# Side-chain changes in a minibinder against a Roseateles receiver domain protein

A tyrosine on a helix, next to a stretch of leucines on another, is the most distinctive residue of the site examined here. The target was a response regulator receiver domain-containing protein from Roseateles, and the binder was a 69-residue minibinder. All structures and binding outcomes below were computed, and none rests on a measured affinity.

Target sequence: MTDVPPTALRVLVIDDDPEGARTLSELFRCYGCATAVAYSGRVGLRLSKLFRPELVFVDFDMPDMNGLEVVAEAKVIDAEDGRHATYVCLTAGGPEITQEKADAAGFSRLLYKPLKVTDLLAVLLTARPGNFTAGTDVPAIRPARNTEVDRPPRH

Starting binder: NLEPPITEEEFNALLQIIEDYEENPEGDLADFVYRYVALFLRLRERIRDPEKKEALIDRFLETLLKAEQ

Computed backbone of the complex, before any changes:
Amino acid sequence: MTDVPPTALRVLVIDDDPEGARTLSELFRCYGCATAVAYSGRVGLRLSKLFRPELVFVDFDMPDMNGLEVVAEAKVIDAEDGRHATYVCLTAGGPEITQEKADAAGFSRLLYKPLKVTDLLAVLLTARPGNFTAGTDVPAIRPARNTEVDRPPRH
Amino acid sequence: NLEPPITEEEFNALLQIIEDYEENPEGDLADFVYRYVALFLRLRERIRDPEKKEALIDRFLETLLKAEQ
């Protein structure tokens, strides 16, 4: 487990394909994310508690747990810590996972392999850090407004 | 204490990355994406105005989608 600066976006990748998981982790690390990788659902759940991710990519089809089982347990872990991570389901396709099932399980997105960089970036930029507790019981970070002078849009 | 919000200079640096690419869209797309995303993520918790944050994300993604065409 690598050291994680407090302000870096914490991204967990749970995928039993080591090459795919490593590639995705390296991409996010290049953008300055703190990343952790788990090659199984069980290890992923342990890292959810220890790493406290803000964004989690979960492969659906893993030998020990499917992605629906992982997200169900991971959300319990989040709730115990007063956190709400964003969950993204990854799939190669197939009848066992559909957009309806992913939505019902509480995934924010279902993405199909091969992953498009545009979809990954959209997820990365929109991830919500506001549920993250930075070592206090009641962080008051959400309501602060940027009071800097706005620039007019350029055309 | 909360960190201060992003400065005008930091906000303009994000916009400048987009504007530089728009002025030379035959330039290095991968470098554009890297520079923007890395800076945005470094500043993400300090971009607290939701309207500014959404505008920055939308403008970047719109520019990226045009470039992929």

In the starting model, binder helix 2 placed V33, Y34, V37 and L41 around target Y31, while binder R44 formed a salt bridge with target E54. Binder helix 3 lay along the target helix carrying T118, L121, A122, L125 and T126. Each variant was made from, and compared with, the current lead, meaning the best design up to that point.

## 1. E8A and E23I

With E8A and E23I, predicted binding held steady. Both changes removed a negative charge from binder helix 1, and neither position made a lasting target contact before or after. The pose shifted, but the neutral result was consistent with side chains lying outside the interface. The starting design remained the current lead.

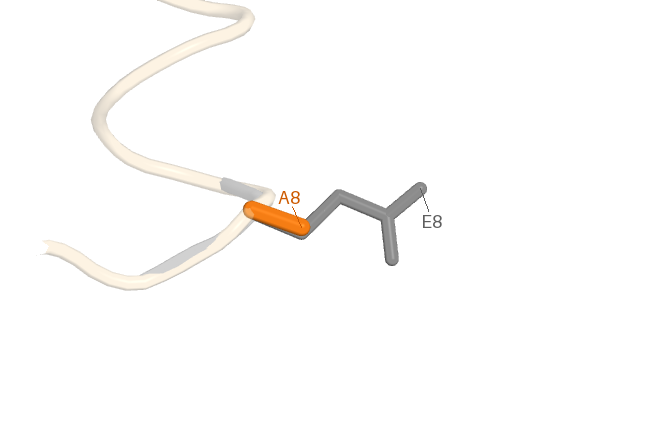
Binder change E8A, with no target residue near enough to draw; close-ups show old side chains in gray, new ones in orange and target residues in blue. Throughout, dashed lines are the polar contacts of just the one model drawn; the text follows the consensus of the predictions, so the two can differ.

## 2. L2V and F60I

The pairing of L2V and F60I was a loser for predicted binding. Binder L2 lay in a loop with no stable target contact, whereas F60 on helix 3 rested against target L121 and L125. Isoleucine is shorter and branches near the backbone, so it may have failed to span those leucines as the ring did. The variant could not be placed reliably, leaving that explanation uncertain, and it was dropped.

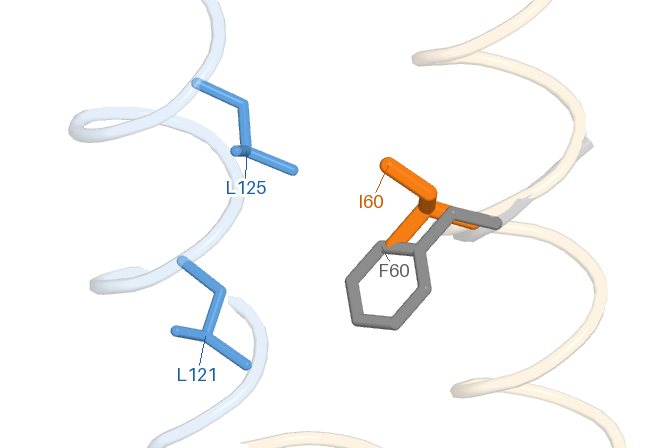
Binder change F60I beside target L121 and L125.

## 3. V37L and R44V

Following V37L and R44V, the complex showed impaired binding in the prediction. On binder helix 2, V37 had sat against target Y31 and L125. Binder R44 had paired with target E54, touched L9 and hydrogen-bonded to the backbone of T7 and A8. Valine cannot supply those polar interactions, and leucine may have crowded position 37. With no dependable pose and both changes made together, the cause stayed unresolved, and neither was kept.

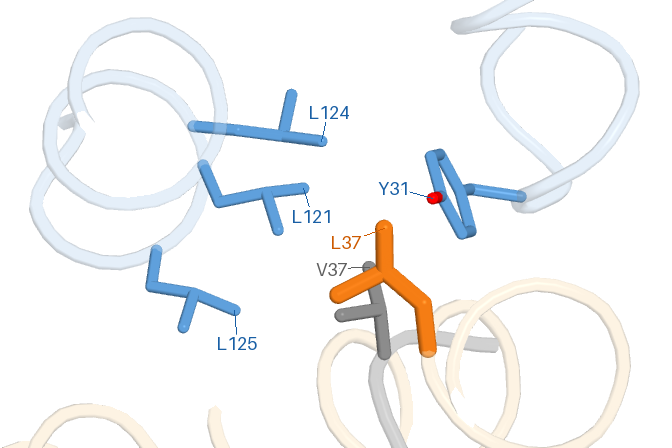
Binder change V37L among target Y31, L121, L124 and L125.

## 4. K52N and I57Y

K52N with I57Y was predicted to be a large setback. Both positions lay on binder helix 3, where K52 had no persistent target partner and I57 met target L125 and T126. A bulky ring with a polar tip plausibly fitted poorly where a compact aliphatic group had been, although the variant gave no trustworthy pose to confirm this. The current lead was unchanged.

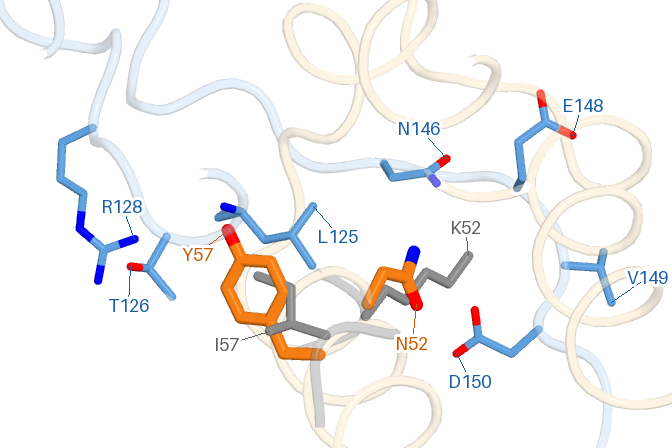
Binder changes I57Y and K52N, with target residues including L125, T126 and R128.

## 5. E3P and A38T

The takeaway for E3P and A38T was that computed binding improved. On binder helix 2, A38 had only grazed target Y31, whereas the larger threonine packed against it. The pose shifted, and binder Y34 lost its contact with target C30. Fuller packing around the tyrosine may explain the gain, but proline could also have helped by stiffening the binder loop, although position 3 made no steady target contact. Both changes were carried forward.

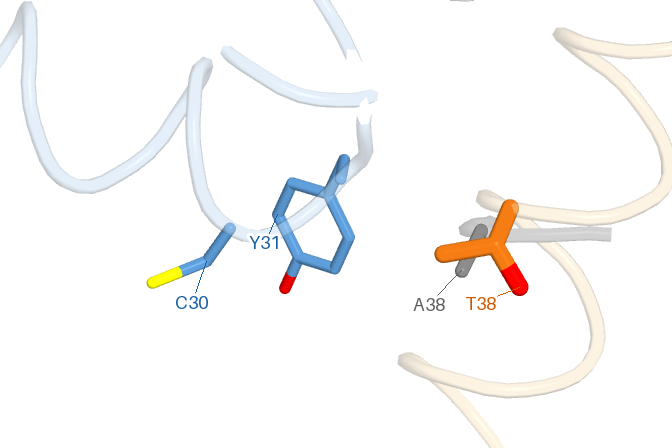
Binder change A38T beside target C30 and Y31.

## 6. V33M and L64A

V33M with L64A was a winner for modelled binding. On binder helix 2, V33 had touched target Y31, while the longer, flexible methionine reached target L121 instead. On helix 3, alanine gave up most of the contact that L64 had made with target T118. Binder V37 also gained packing against target L121, and binder E68 against target T118.

Better coverage of the hydrophobic L121, more room around T118, or both could account for the result. This variant became the current lead.

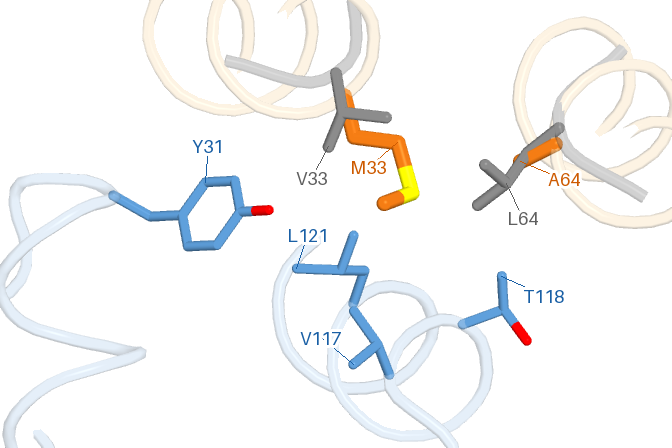
Binder changes V33M and L64A with target Y31, V117, T118 and L121.

## 7. M33I and Y34F

After M33I and Y34F, predicted binding was severely impaired. On binder helix 2, isoleucine kept the contact with target L121 and added Y31. Binder Y34, which in the current lead again touched target C30, gave way to a phenylalanine against target Y31. Binder L41 gained contact with Y31 and binder L61 with L121, but binder V37 lost L121.

These contacts did not readily explain so large a decline. A branched side chain at position 33 or the missing hydroxyl at 34 may have been costly. Neither change was retained.

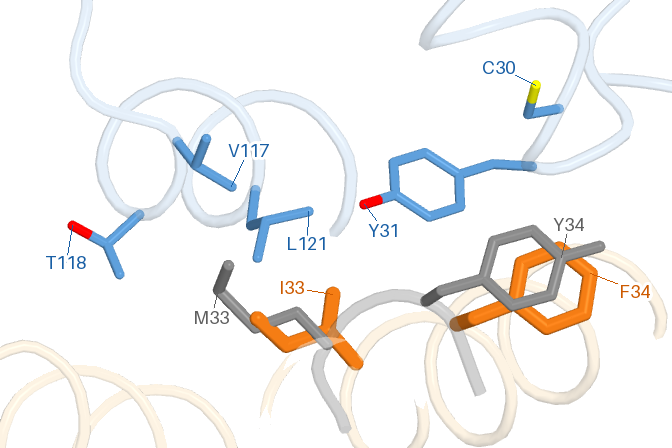
Binder changes M33I and Y34F with target C30, Y31, V117, T118 and L121.

## 8. Y34H and K53A

Y34H with K53A was a predicted setback. On binder helix 2, histidine replaced the tyrosine's packing against target C30 with a hydrogen bond to its backbone, and also touched target Y31. The pose moved, and binder T38 lost Y31. On helix 3, alanine removed the faint contacts of K53 with target L125 and A127. The new hydrogen bond may not have repaid the lost packing, and the variant was set aside.

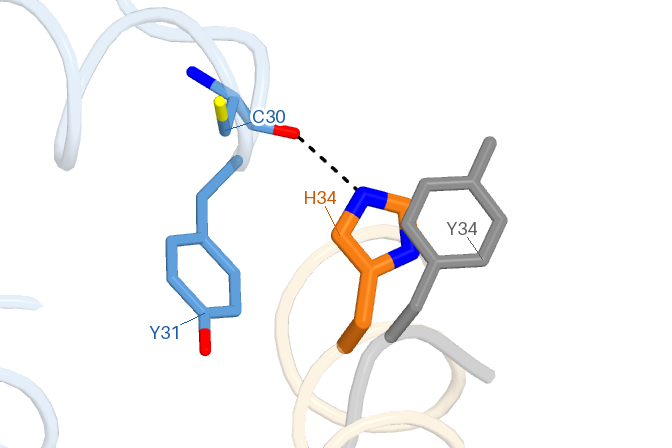
Binder change Y34H beside target C30 and Y31.

## 9. F40M and A64L

With F40M and A64L, computed binding deteriorated sharply. Methionine on binder helix 2 still met target L125, as F40 had, and the restored leucine on helix 3 turned a glancing contact with target T118 back into packing. The contacts alone therefore did not explain the loss. A rigid ring may cover L125 better than a flexible chain, or leucine may crowd position 64, which would also fit variant 6. The current lead kept F40 and A64.

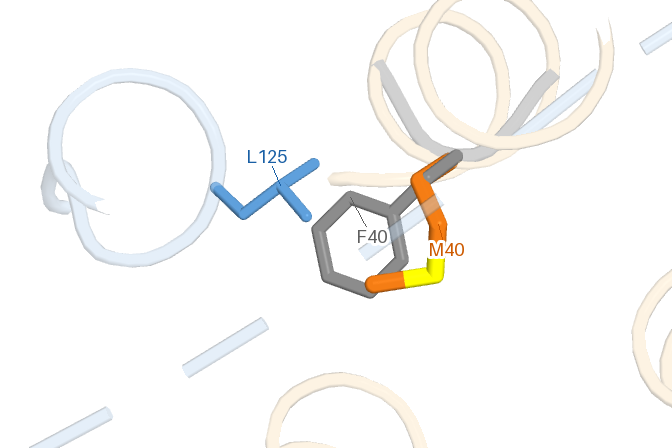
Binder change F40M beside target L125.

## 10. I57L and L61Y

I57L with L61Y was a losing combination for predicted binding. On binder helix 3, leucine preserved the contacts of I57 with target L125 and T126. Tyrosine kept the contact of L61 with target A122, reached T118 and hydrogen-bonded to D119. The pose shifted, bringing binder Y36 against target L125, binder A64 against target T118, and binder E68 into a hydrogen bond with the T118 backbone.

The added contacts did not account for the decline, though fitting a large ring over A122 may have strained the interface. Both changes were discarded.

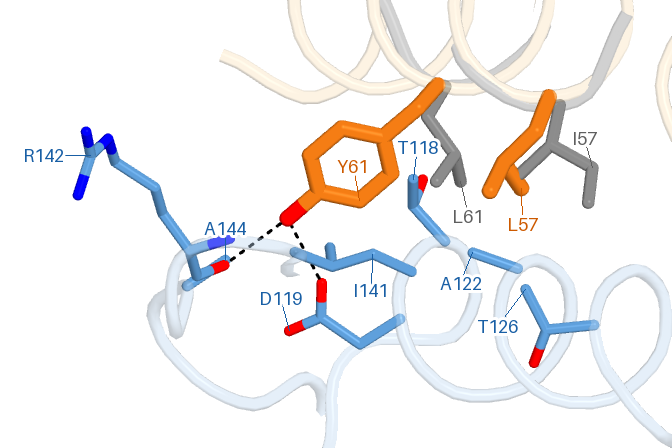
Binder changes L61Y and I57L, with target residues including T118, D119, A122 and T126.

## 11. V37A and K53H

Following V37A and K53H, the modelled complex showed greatly impaired binding. Binder V37 on helix 2 had bridged target Y31, L121 and L125, but alanine reached only Y31. On helix 3, histidine exchanged the lysine's faint contacts for packing against target F132. In the shifted pose, binder L41 met target L125, and binder R44 lay against the similarly positive target R128. A gap in the hydrophobic center and charge repulsion were both plausible costs. The current lead stood.

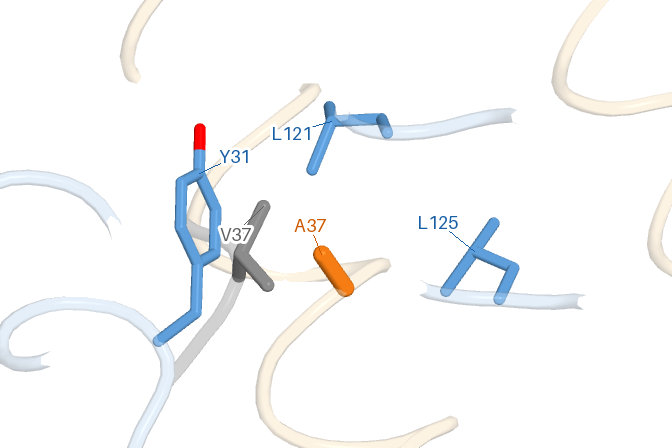
Binder change V37A among target Y31, L121 and L125.

## 12. F40V and F60K

F40V with F60K was predicted to be a major setback. Binder F40 on helix 2 and F60 on helix 3 had both covered target L125, with F60 also touching L121. Valine offers much less surface, and lysine would bring a charge into a nonpolar patch. Loss of hydrophobic cover was a reasonable inference, although no reliable pose emerged. Both phenylalanines were retained.

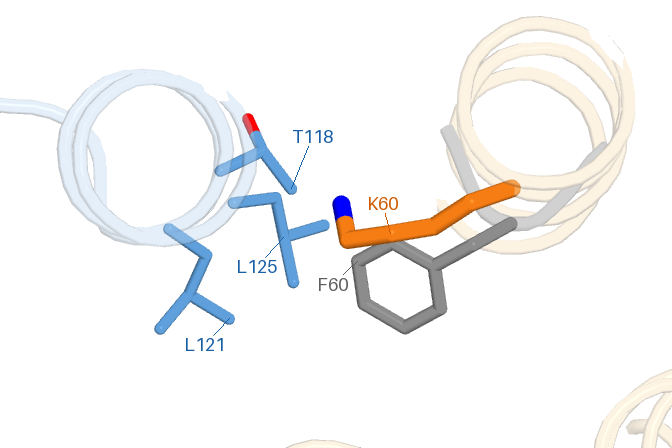
Binder change F60K with target T118, L121 and L125.

## 13. Y34H and E45G

The takeaway for Y34H and E45G, both on binder helix 2, was that predicted binding deteriorated. As in variant 8, histidine hydrogen-bonded to the backbone of target C30 and touched Y31, while binder T38 lost its Y31 contact. Glycine removed the packing of E45 against target P129 and may also have loosened the helix. The repeated pattern cast suspicion on histidine, though it was never tested alone. Neither change advanced.

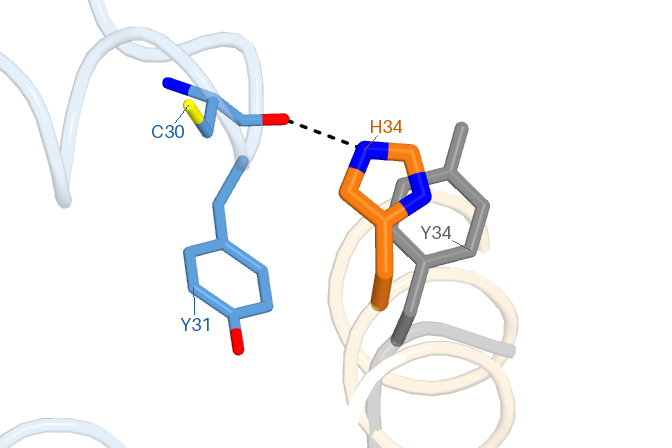
Binder change Y34H with target C30 and Y31.

## 14. E45D and L61F

E45D with L61F was a loser for computed binding. On binder helix 2, the shorter aspartate only brushed target T7 and P129, where glutamate had packed against P129. On helix 3, phenylalanine extended the contact of L61 from target A122 to T118, L121 and L125 as well. As in variant 10, a ring at position 61 touched more of the target in a poorer design. Excess bulk there or reduced reach at 45 may have been responsible, and the variant was dropped.

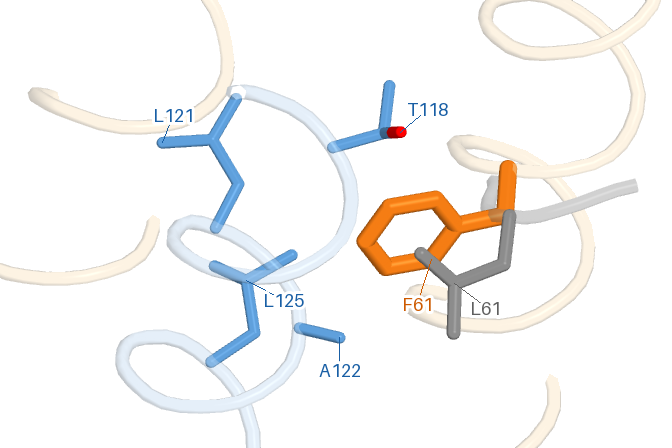
Binder change L61F among target T118, L121, A122 and L125.

## 15. E45Y and F60V

After E45Y and F60V, predicted binding was far weaker. Tyrosine on binder helix 2 kept the contact with target P129 and added T7. Valine on helix 3 retained target L121 but no longer reached L125. As the pose shifted, binder V37 lost both leucines and binder I57 lost target T126. This thinning of the central packing was the likelier cause, in keeping with the other F60 replacements, although E45Y could have contributed. The current lead was kept.

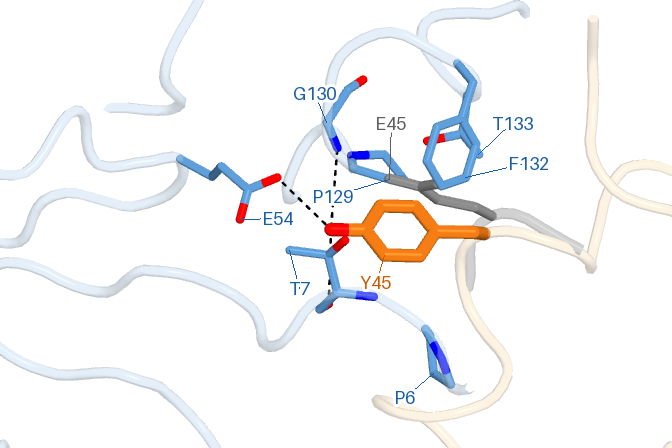
Binder change E45Y, with target residues including T7, E54 and P129.

## 16. N1Q and L65R

N1Q with L65R was a predicted improvement. On binder helix 3, arginine preserved the packing of L65 against target T118 and added a salt bridge to D119. Binder E68 gained a hydrogen bond to the T118 backbone. At the binder's N terminus, glutamine only grazed target D137, where asparagine had made no steady contact. Arginine seemed the likelier contributor, since its aliphatic stem can pack while its charged tip reaches an acid, but it was not tested alone. Both changes were kept.

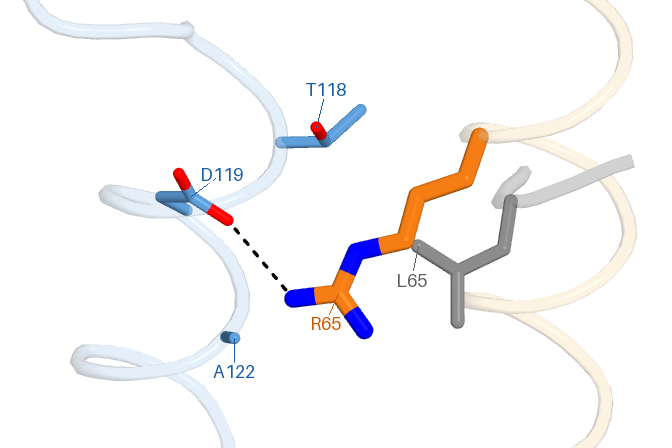
Binder change L65R beside target T118, D119 and A122.

## The resulting design and the target's preferences

Variant 16 was the best design overall, with predicted binding far better than that of the start. It carried E3P, A38T, V33M, L64A, N1Q and L65R, and its interface was modelled with confidence.

Final binder: QLPPPITEEEFNALLQIIEDYEENPEGDLADFMYRYVTLFLRLRERIRDPEKKEALIDRFLETARKAEQ

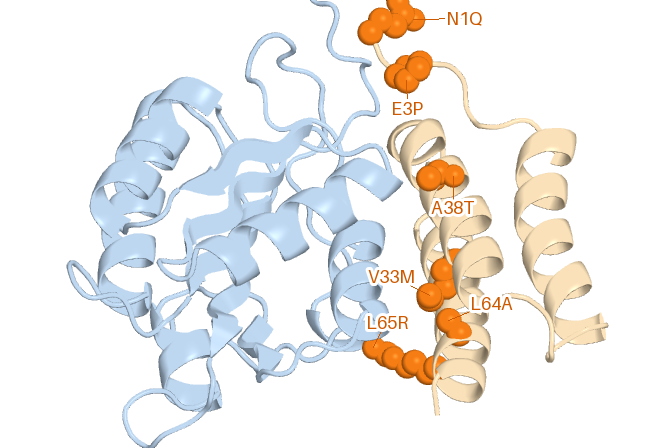
The whole final complex, with the target in pale blue, the binder in pale orange and side chains that differ from the start as orange spheres.

Because changes came in pairs, preferences at single positions remained inferences. The predictions favored a closely fitted hydrophobic center over target Y31, L121 and L125. On the binder, this meant a compact valine at 37, phenylalanines at 40 and 60, a flexible methionine at 33, and Y34 and T38 beside the target tyrosine. Aliphatic binder residues L41, I57 and L61 extended the surface to target L124, T126 and A122, with a small alanine at 64.

Around that center, the favored design paired binder arginines with target acids, R44 with E54 and R65 with D119. Binder E68 hydrogen-bonded to target T118, and binder E45 rested against target P129.

The predictions disfavored variants that replaced either central phenylalanine, resized V37, removed R44, put rings at 57 or 61, or exchanged Y34 for histidine or phenylalanine. Several poorer variants gained contacts, so touching more of the target was not enough. The models favored nonpolar side chains sized to the center, with complementary charges at its edges.